# Substitutions in a minibinder against a Thoeris anti-defense 2-like protein

The target surface covered by this binder had a largely nonpolar middle, formed where a helix near the N terminus met strand residues and an extended loop. A loop bearing a tryptophan and acidic residues lay at one edge, and a lysine and an arginine lay at another. The target was a Thoeris anti-defense 2-like domain-containing protein from Hyphomicrobiales, and the sequence used may represent a single domain of it.

Target sequence: MTFPEAMAAVLAGATVQRAEWNPRRTVRLAICPWNGTDEALVVFDKNKLGDVPPFPFTAKGADVRGDDWHTLEVTE

Starting binder, 78 residues: SKMEEALIETLKILIKLLLETGAITEKEAIELEREMIKAFRSSSPEEQETLVKFATQMAKTAYLHYLEWKKEKEAENQ

Binder helix 3 made most of the starting interface, running from target P4 and M7 across L41 to W34. Helix 2 covered the target stretch from A59 to R65, and helix 1 reached target T58. All structures and binding outcomes here came from computation, and none was measured. Each candidate was built on the best design up to that point, called the baseline, and compared with it. Substitutions always refer to the binder, and target residues are marked as such.

## Candidate 1: L32M, M36Y, F54Y

When L32M, M36Y and F54Y were applied, binding was predicted to weaken. Binder F54 on helix 3 had sat among target F3, M7, L11, L41 and F57. Tyrosine kept most of these neighbours but traded target L11 for A59. On helix 2, M32 moved from target A59 to K60, and Y36 added a hydrogen bond to the backbone of target A59. Binder M58 and T61 both lost their packing against target L41.

A hydroxyl in such a greasy patch may have been costly, although any of the three substitutions could have been responsible. The starting design remained the baseline.

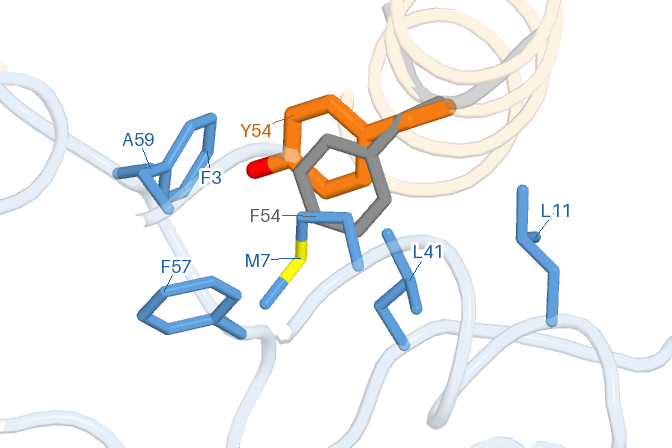
F54Y is shown with the old side chain in gray, the new one in orange, and target F3, M7, L11, L41, F57 and A59 in blue. In every panel, a dashed line is a polar contact in that particular model; only those that persist from model to model count as bonds in the text.

## Candidate 2: E35D, F54V, E68H

Under E35D, F54V and E68H, the modelled interface became stronger. D35 on helix 2 kept the contacts with target G61 and V64 and the salt bridge to target R65, while H68 lay against target W34 as the glutamate had. V54 retained only target M7 from the phenylalanine's neighbours. Around it, binder K53 reached target L11, M58 exchanged target L41 for F57, and Q57 gained a hydrogen bond to target E39. Binder E31 lost its hold on target G61 and R65.

The smaller valine may have let helix 3 settle differently, but its share of the gain was not isolated. All three substitutions were carried forward.

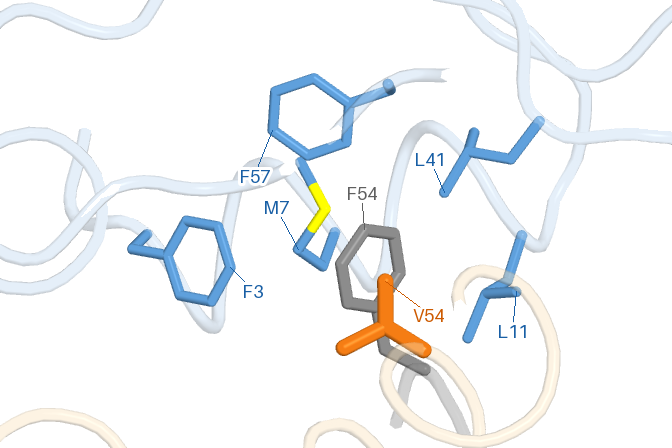
F54V is shown with target F3, M7, L11, L41 and F57.

## Candidate 3: E31D, E47D, Q57E

The set E31D, E47D and Q57E was worth a look because it didn't move predicted binding. Binder residue 31 only grazed target G61 at either length, and residue 47 stayed against target P4. E57 still rested on target L29 and L41 but gave up the hydrogen bond to target E39, which suggested that this bond was dispensable. The baseline was unchanged.

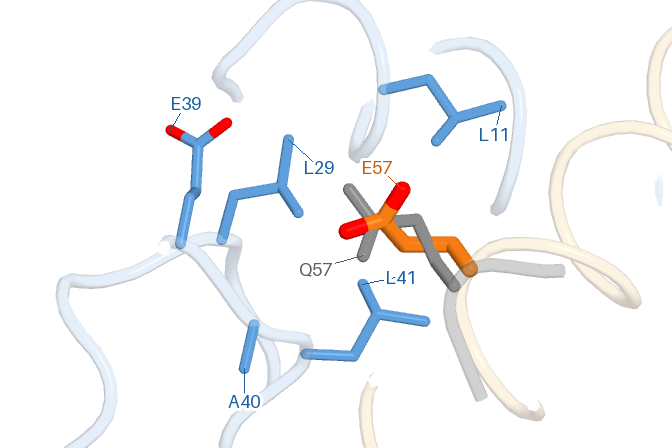
Q57E is shown with target L11, L29, E39, A40 and L41.

## Candidate 4: E28D, E46K, H65Y

The E28D, E46K and H65Y form of the binder was computed to grip the target about as tightly as the baseline. D28 preserved the salt bridge to target K60, and the charge reversal at position 46 involved no stable target contact. Y65 lay against target W34 and P56, just as the histidine had. None of the three was kept.

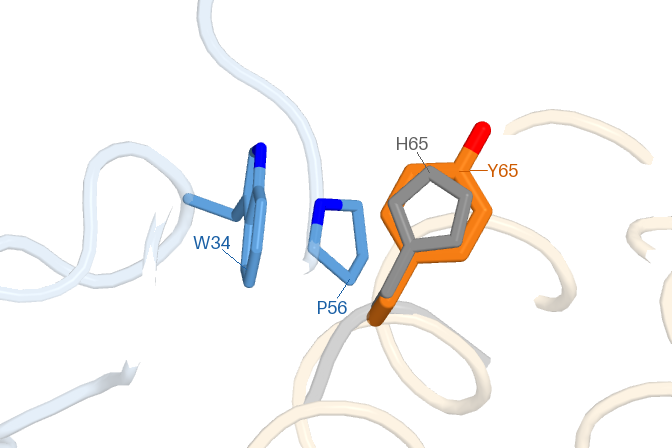
H65Y is shown beside target W34 and P56.

## Candidate 5: H65Y

With H65Y applied alone, predicted binding stayed flat. Both rings, late in helix 3, met target W34 and P56. Tryptophan and proline make good partners for flat aromatic side chains, and either ring apparently served. The baseline kept its histidine.

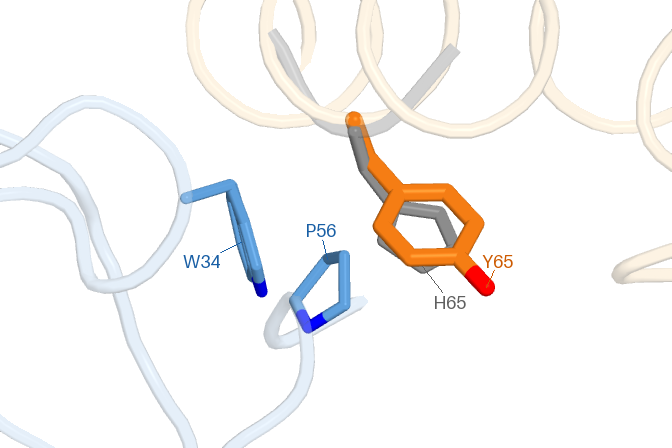
Target W34 and P56 are drawn around H65Y.

## Candidate 6: M58W, T61V, L64T

The M58W, T61V and L64T variant was expected to bind less avidly than the baseline. Binder M58 had lain along target F57, T58 and A59. Tryptophan kept these, reached target F3 and hydrogen-bonded to the backbone of target F57. However, V61 lacked the threonine's hydrogen bond to the backbone of target L41 and also lost target A40. Where L64 had covered target C32, W34 and D38, T64 only brushed target W34 and N35.

The losses along helix 3 plausibly outweighed the additions, or the bulky tryptophan may itself have displaced its neighbours. The set was dropped.

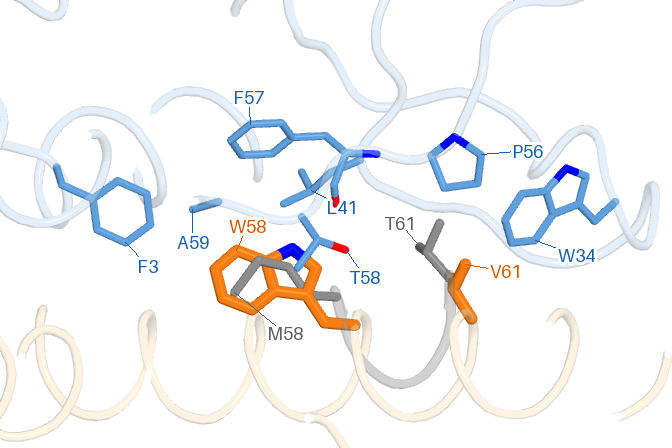
M58W and T61V are shown with target F3, W34, L41 and P56 through A59.

## Candidate 7: D35E, T50V, H68A

When D35E, T50V and H68A were applied, modelled binding persisted essentially unchanged. E35 still paired with target R65, V50 took over the threonine's contacts with target M7 and A8, and even the small A68 touched target W34. Binder E31 regained its salt bridge to target R65, while L64 lost target W34. Either acid therefore seemed acceptable at position 35, and the baseline stood.

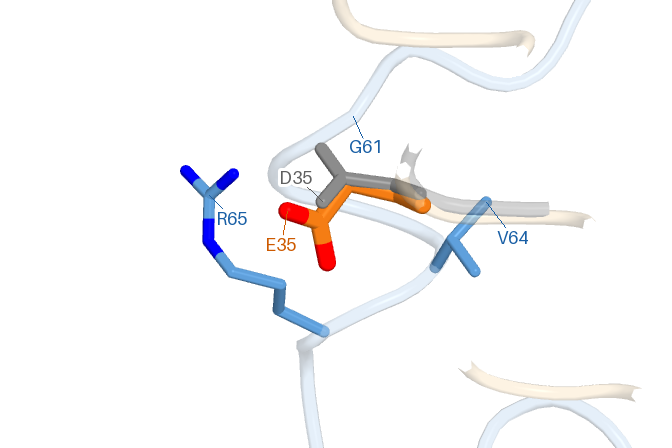
D35E is shown with target G61, V64 and R65.

## Candidate 8: V54Q

Under V54Q, the predicted interface became far weaker. Glutamine kept the valine's contact with target M7 and added target F3, but binder K53 lost target L11 and M58 lost target T58.

This single substitution tied the loss to position 54. The likely reason was that an amide gave up water on entering a nonpolar patch and found no hydrogen-bond partner in return. Reaching more of the target did not make up for it, and valine stayed.

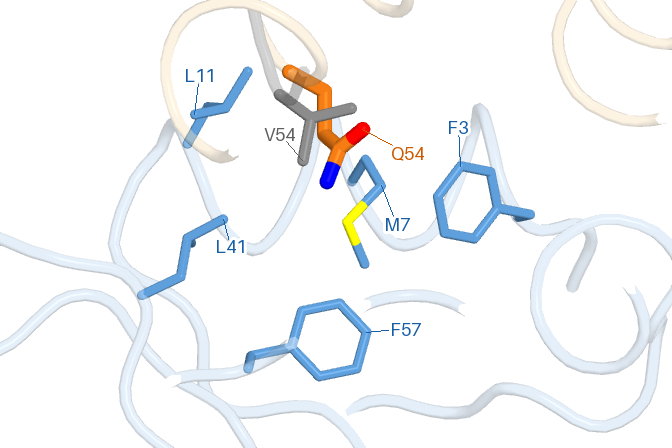
V54Q is shown with target F3, M7, L11, L41 and F57.

## Candidate 9: L18S

L18S was worth a look because it improved predicted binding. The leucine on helix 1 had rested against target T58. Serine hardly reached that residue, and binder I24, in the loop after the helix, took up the contact.

Removing bulk may have let the loop sit closer, although this exchange of contacts did not fully explain the gain. L18S was carried forward into the new baseline.

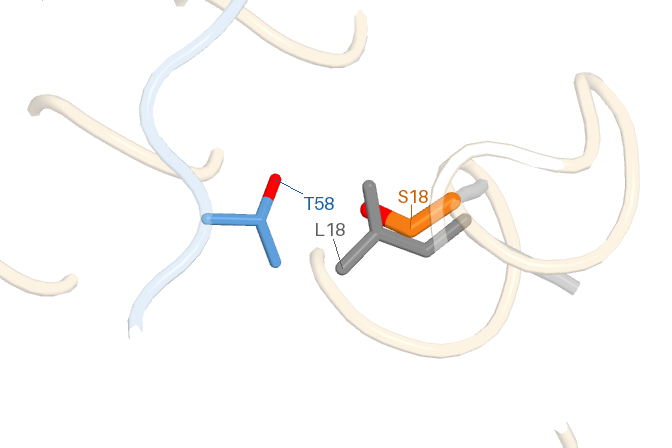
L18S is shown beside target T58.

## Candidate 10: E28I, L32I, D35H

The E28I, L32I and D35H form was predicted to grip the target less tightly. I28 still touched target K60 but offered the lysine no opposite charge. I32 lost the leucine's snug contact with target A59, and H35 replaced the salt bridge to target R65 with a hydrogen bond.

Helix 2 had thus lost both packing and acidic groups along a basic edge of the target, and either could have accounted for the result. The baseline was retained.

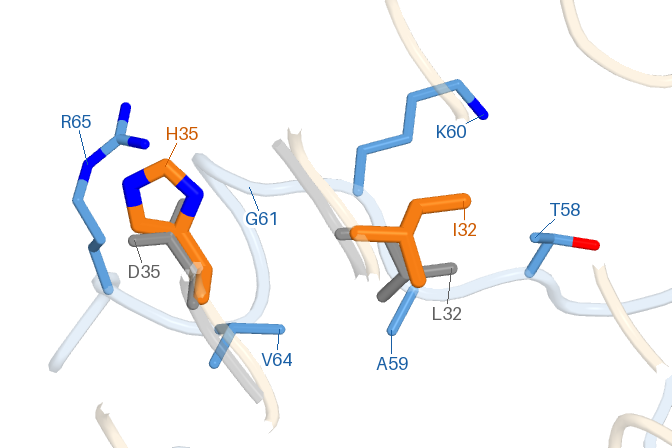
D35H and L32I are shown with target T58 through G61, V64 and R65.

## Candidate 11: D35E, A39F, H68A

With D35E, A39F and H68A applied, computed binding went down. E35 and A68 preserved the contacts at their positions. Binder A39 on helix 2 had only skimmed target V64, whereas phenylalanine pressed against target P4 and V64.

D35E and H68A had been tolerated in candidate 7, on an earlier baseline, so suspicion fell on A39F. The ring may have been too bulky, though the contacts showed no clear defect. Nothing was carried forward.

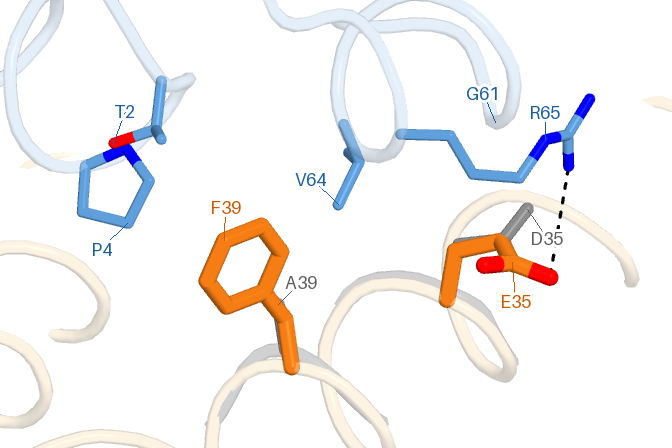
D35E and A39F are shown with target T2, P4, G61, V64 and R65.

## Candidate 12: E9P, Q57E, H65Y

The E9P, Q57E and H65Y variant was expected to bind about as well as the baseline. Position 9 on helix 1 had no lasting contact with the target, and Y65 again matched the histidine's contacts. E57 stayed on target L29 and L41, but its negative charge now sat near target E39 in place of a hydrogen bond.

Proline generally destabilizes helices, so this outcome was no assurance that folding was unharmed. The baseline did not change.

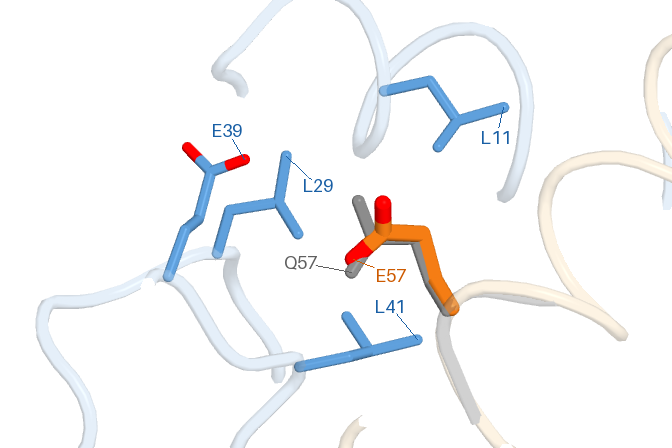
Q57E is shown with target L11, L29, E39 and L41.

## Candidate 13: L32Y, K53W, M58S

When L32Y, K53W and M58S were applied, binding was predicted to weaken greatly, and the binder shifted on the target. W53 extended the lysine's contact with target L11 to M7 and L41. Y32 traded packing against target A59 for a hydrogen bond to its backbone and a contact with target T58. S58 bonded to the backbone of target F57 but lost all of the methionine's packing. Binder I24 and E28 came away from target T58 and K60, respectively.

Adding large rings while hollowing out position 58 may have tilted the binder, but the effects could not be separated. The set was discarded.

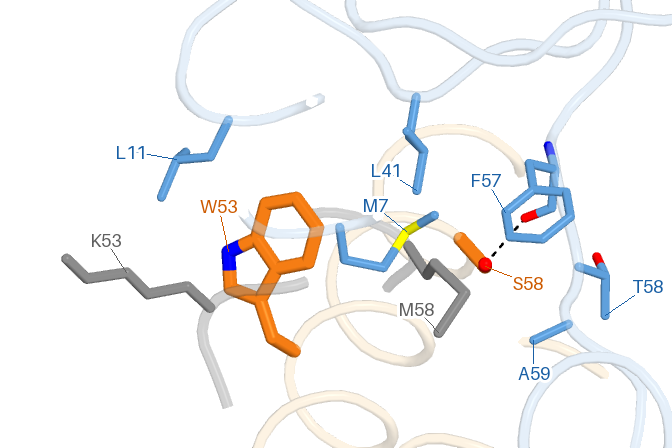
M58S and K53W are shown with target M7, L11, L41, F57, T58 and A59.

## Candidate 14: S42A

Under S42A, the modelled interface became neither stronger nor weaker. Neither side chain at this helix 2 position engaged the target consistently, so there was probably little to gain or lose. Serine was kept.

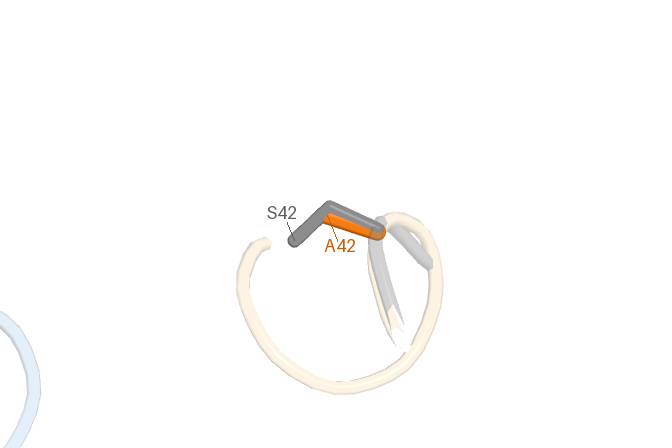
S42A is shown with no target residue near enough to be drawn.

## Candidate 15: A39I, E47D, H65Y

The combination of A39I, E47D and H65Y was worth a look because it left predicted binding about where it was. D47 stayed on target P4, and Y65 on target W34 and P56. I39 reached target P4 and V64, the same residues that phenylalanine had met in candidate 11. Position 39 seemed to have room for a medium nonpolar side chain without profiting from it. The baseline stood.

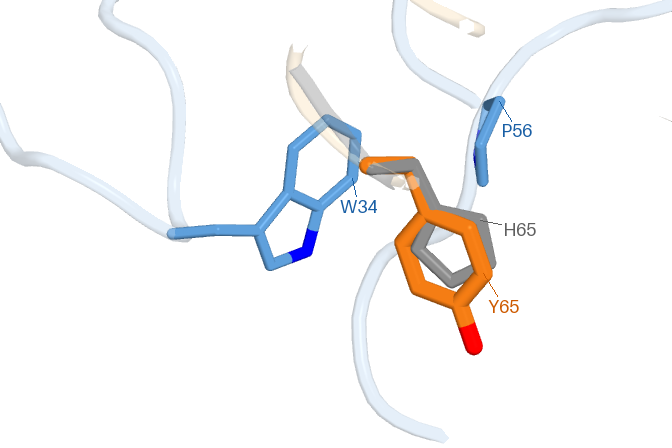
H65Y is drawn with target W34 and P56.

## Candidate 16: M58D

The M58D form was computed to grip the target far less tightly. Aspartate kept target T58 and hydrogen-bonded to the backbone of target A59, but lost the methionine's packing against target F57 and A59. Despite some new contacts nearby, binder I24 lost target T58, M36 lost target F3, and Q57 lost target L29.

Here position 58 was tested alone. A short, charged side chain probably both underfilled the site and was costly to pull out of water. Methionine stayed.

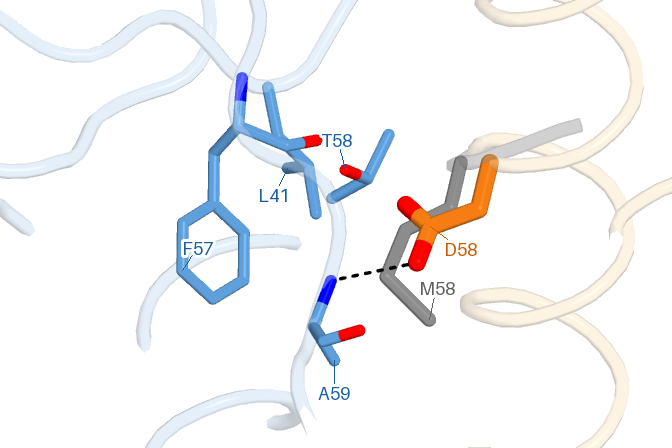
M58D is shown with target L41, F57, T58 and A59.

## Candidate 17: A23G, L32I, A39R

With A23G, L32I and A39R applied, predicted binding went down. Binder loop residue 23 made only glancing contact before and after. I32 again loosened from target A59, while R39 reached target P4 and V64 and hydrogen-bonded to the latter's backbone.

Isoleucine branches closer to the main chain than leucine does, and may have fitted position 32 poorly. A more flexible loop or a bulky arginine could also have contributed. None of the three was adopted.

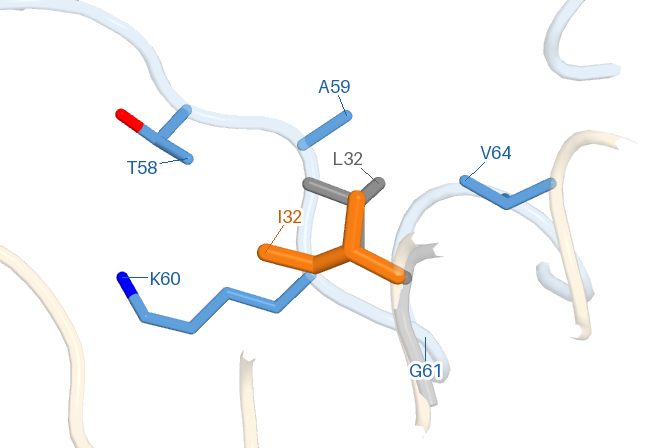
L32I is shown with target T58 through G61 and V64.

## Candidate 18: Q57E

The Q57E variant was expected to bind about as well as the baseline. Glutamate kept target L41, lost target L29, and swapped the hydrogen bond to target E39 for a close approach of like charges. The contacts did not explain why this cost so little, but the outcome agreed with candidates 3 and 12. Glutamine was retained.

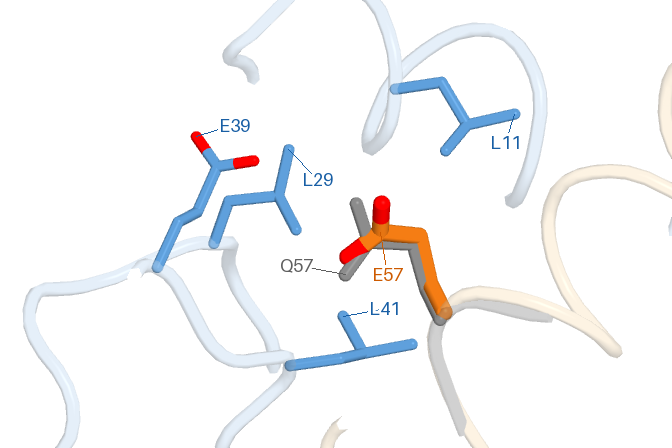
Target L11, L29, E39 and L41 are drawn around Q57E.

## Candidate 19: M36S, L51K, M58Q

When M36S, L51K and M58Q were applied, predicted binding weakened sharply. In the baseline, M36 had covered target F3 and V64, L51 had covered target F3 and P4, and M58 had lain along target F57 to A59. The variant could not be placed reliably on the target, so its contacts were unknown. Making all three positions polar probably removed too much of the hydrophobic face, and the baseline was kept.

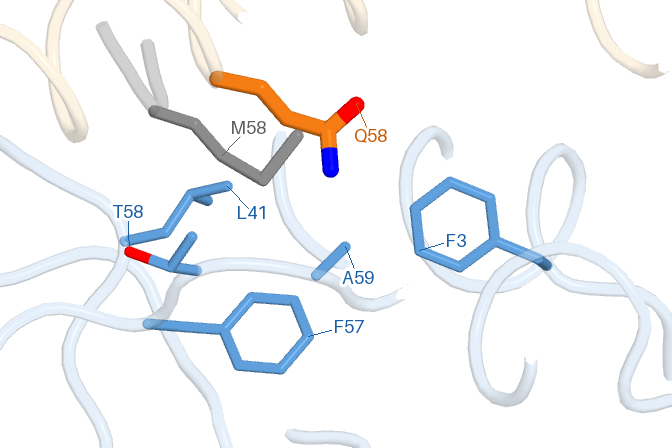
M58Q is shown with target F3, L41, F57, T58 and A59.

## The final design

The best design overall was candidate 9, which carried L18S on top of E35D, F54V and E68H. It was predicted to bind far better than the starting design, and its interface was modelled with confidence.

Final sequence: SKMEEALIETLKILIKLSLETGAITEKEAIELERDMIKAFRSSSPEEQETLVKVATQMAKTAYLHYLHWKKEKEAENQ

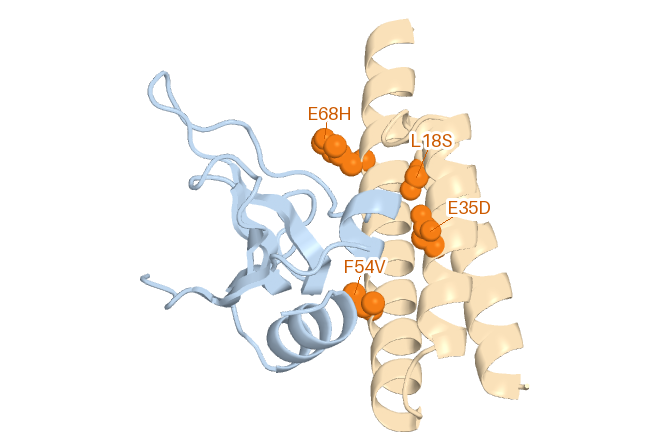
The whole final complex is shown with the target in pale blue, the binder in pale orange, and side chains that differ from the start as orange spheres.

## What this target wanted from a binder

The predictions favored a nonpolar centre on helix 3, with valine at position 54 against target M7 and methionine at 58 along target F57 to A59. V54Q and M58D each caused a large predicted loss alone, and every candidate that replaced M58 fared worse, even with a new backbone hydrogen bond. On helix 1, a small serine at 18 was favored over leucine, with binder I24 covering target T58.

Evidence from grouped substitutions was less certain. It favored keeping binder L32 against target A59, hydrophobic M36 and L51 around target F3, and an acid at 35 facing target R65. It also supported T61 for its bond to the backbone of target L41, and L64 against the loop bearing target W34. Binder position 57 accepted glutamine or glutamate, and position 65 accepted histidine or tyrosine.

The predictions argued against polar or charged side chains in the central patch and, more tentatively, against very large ones at binder position 39. Added contacts often accompanied weaker predicted binding, so matching the size and polarity of each site was a better guide than reaching more of the target.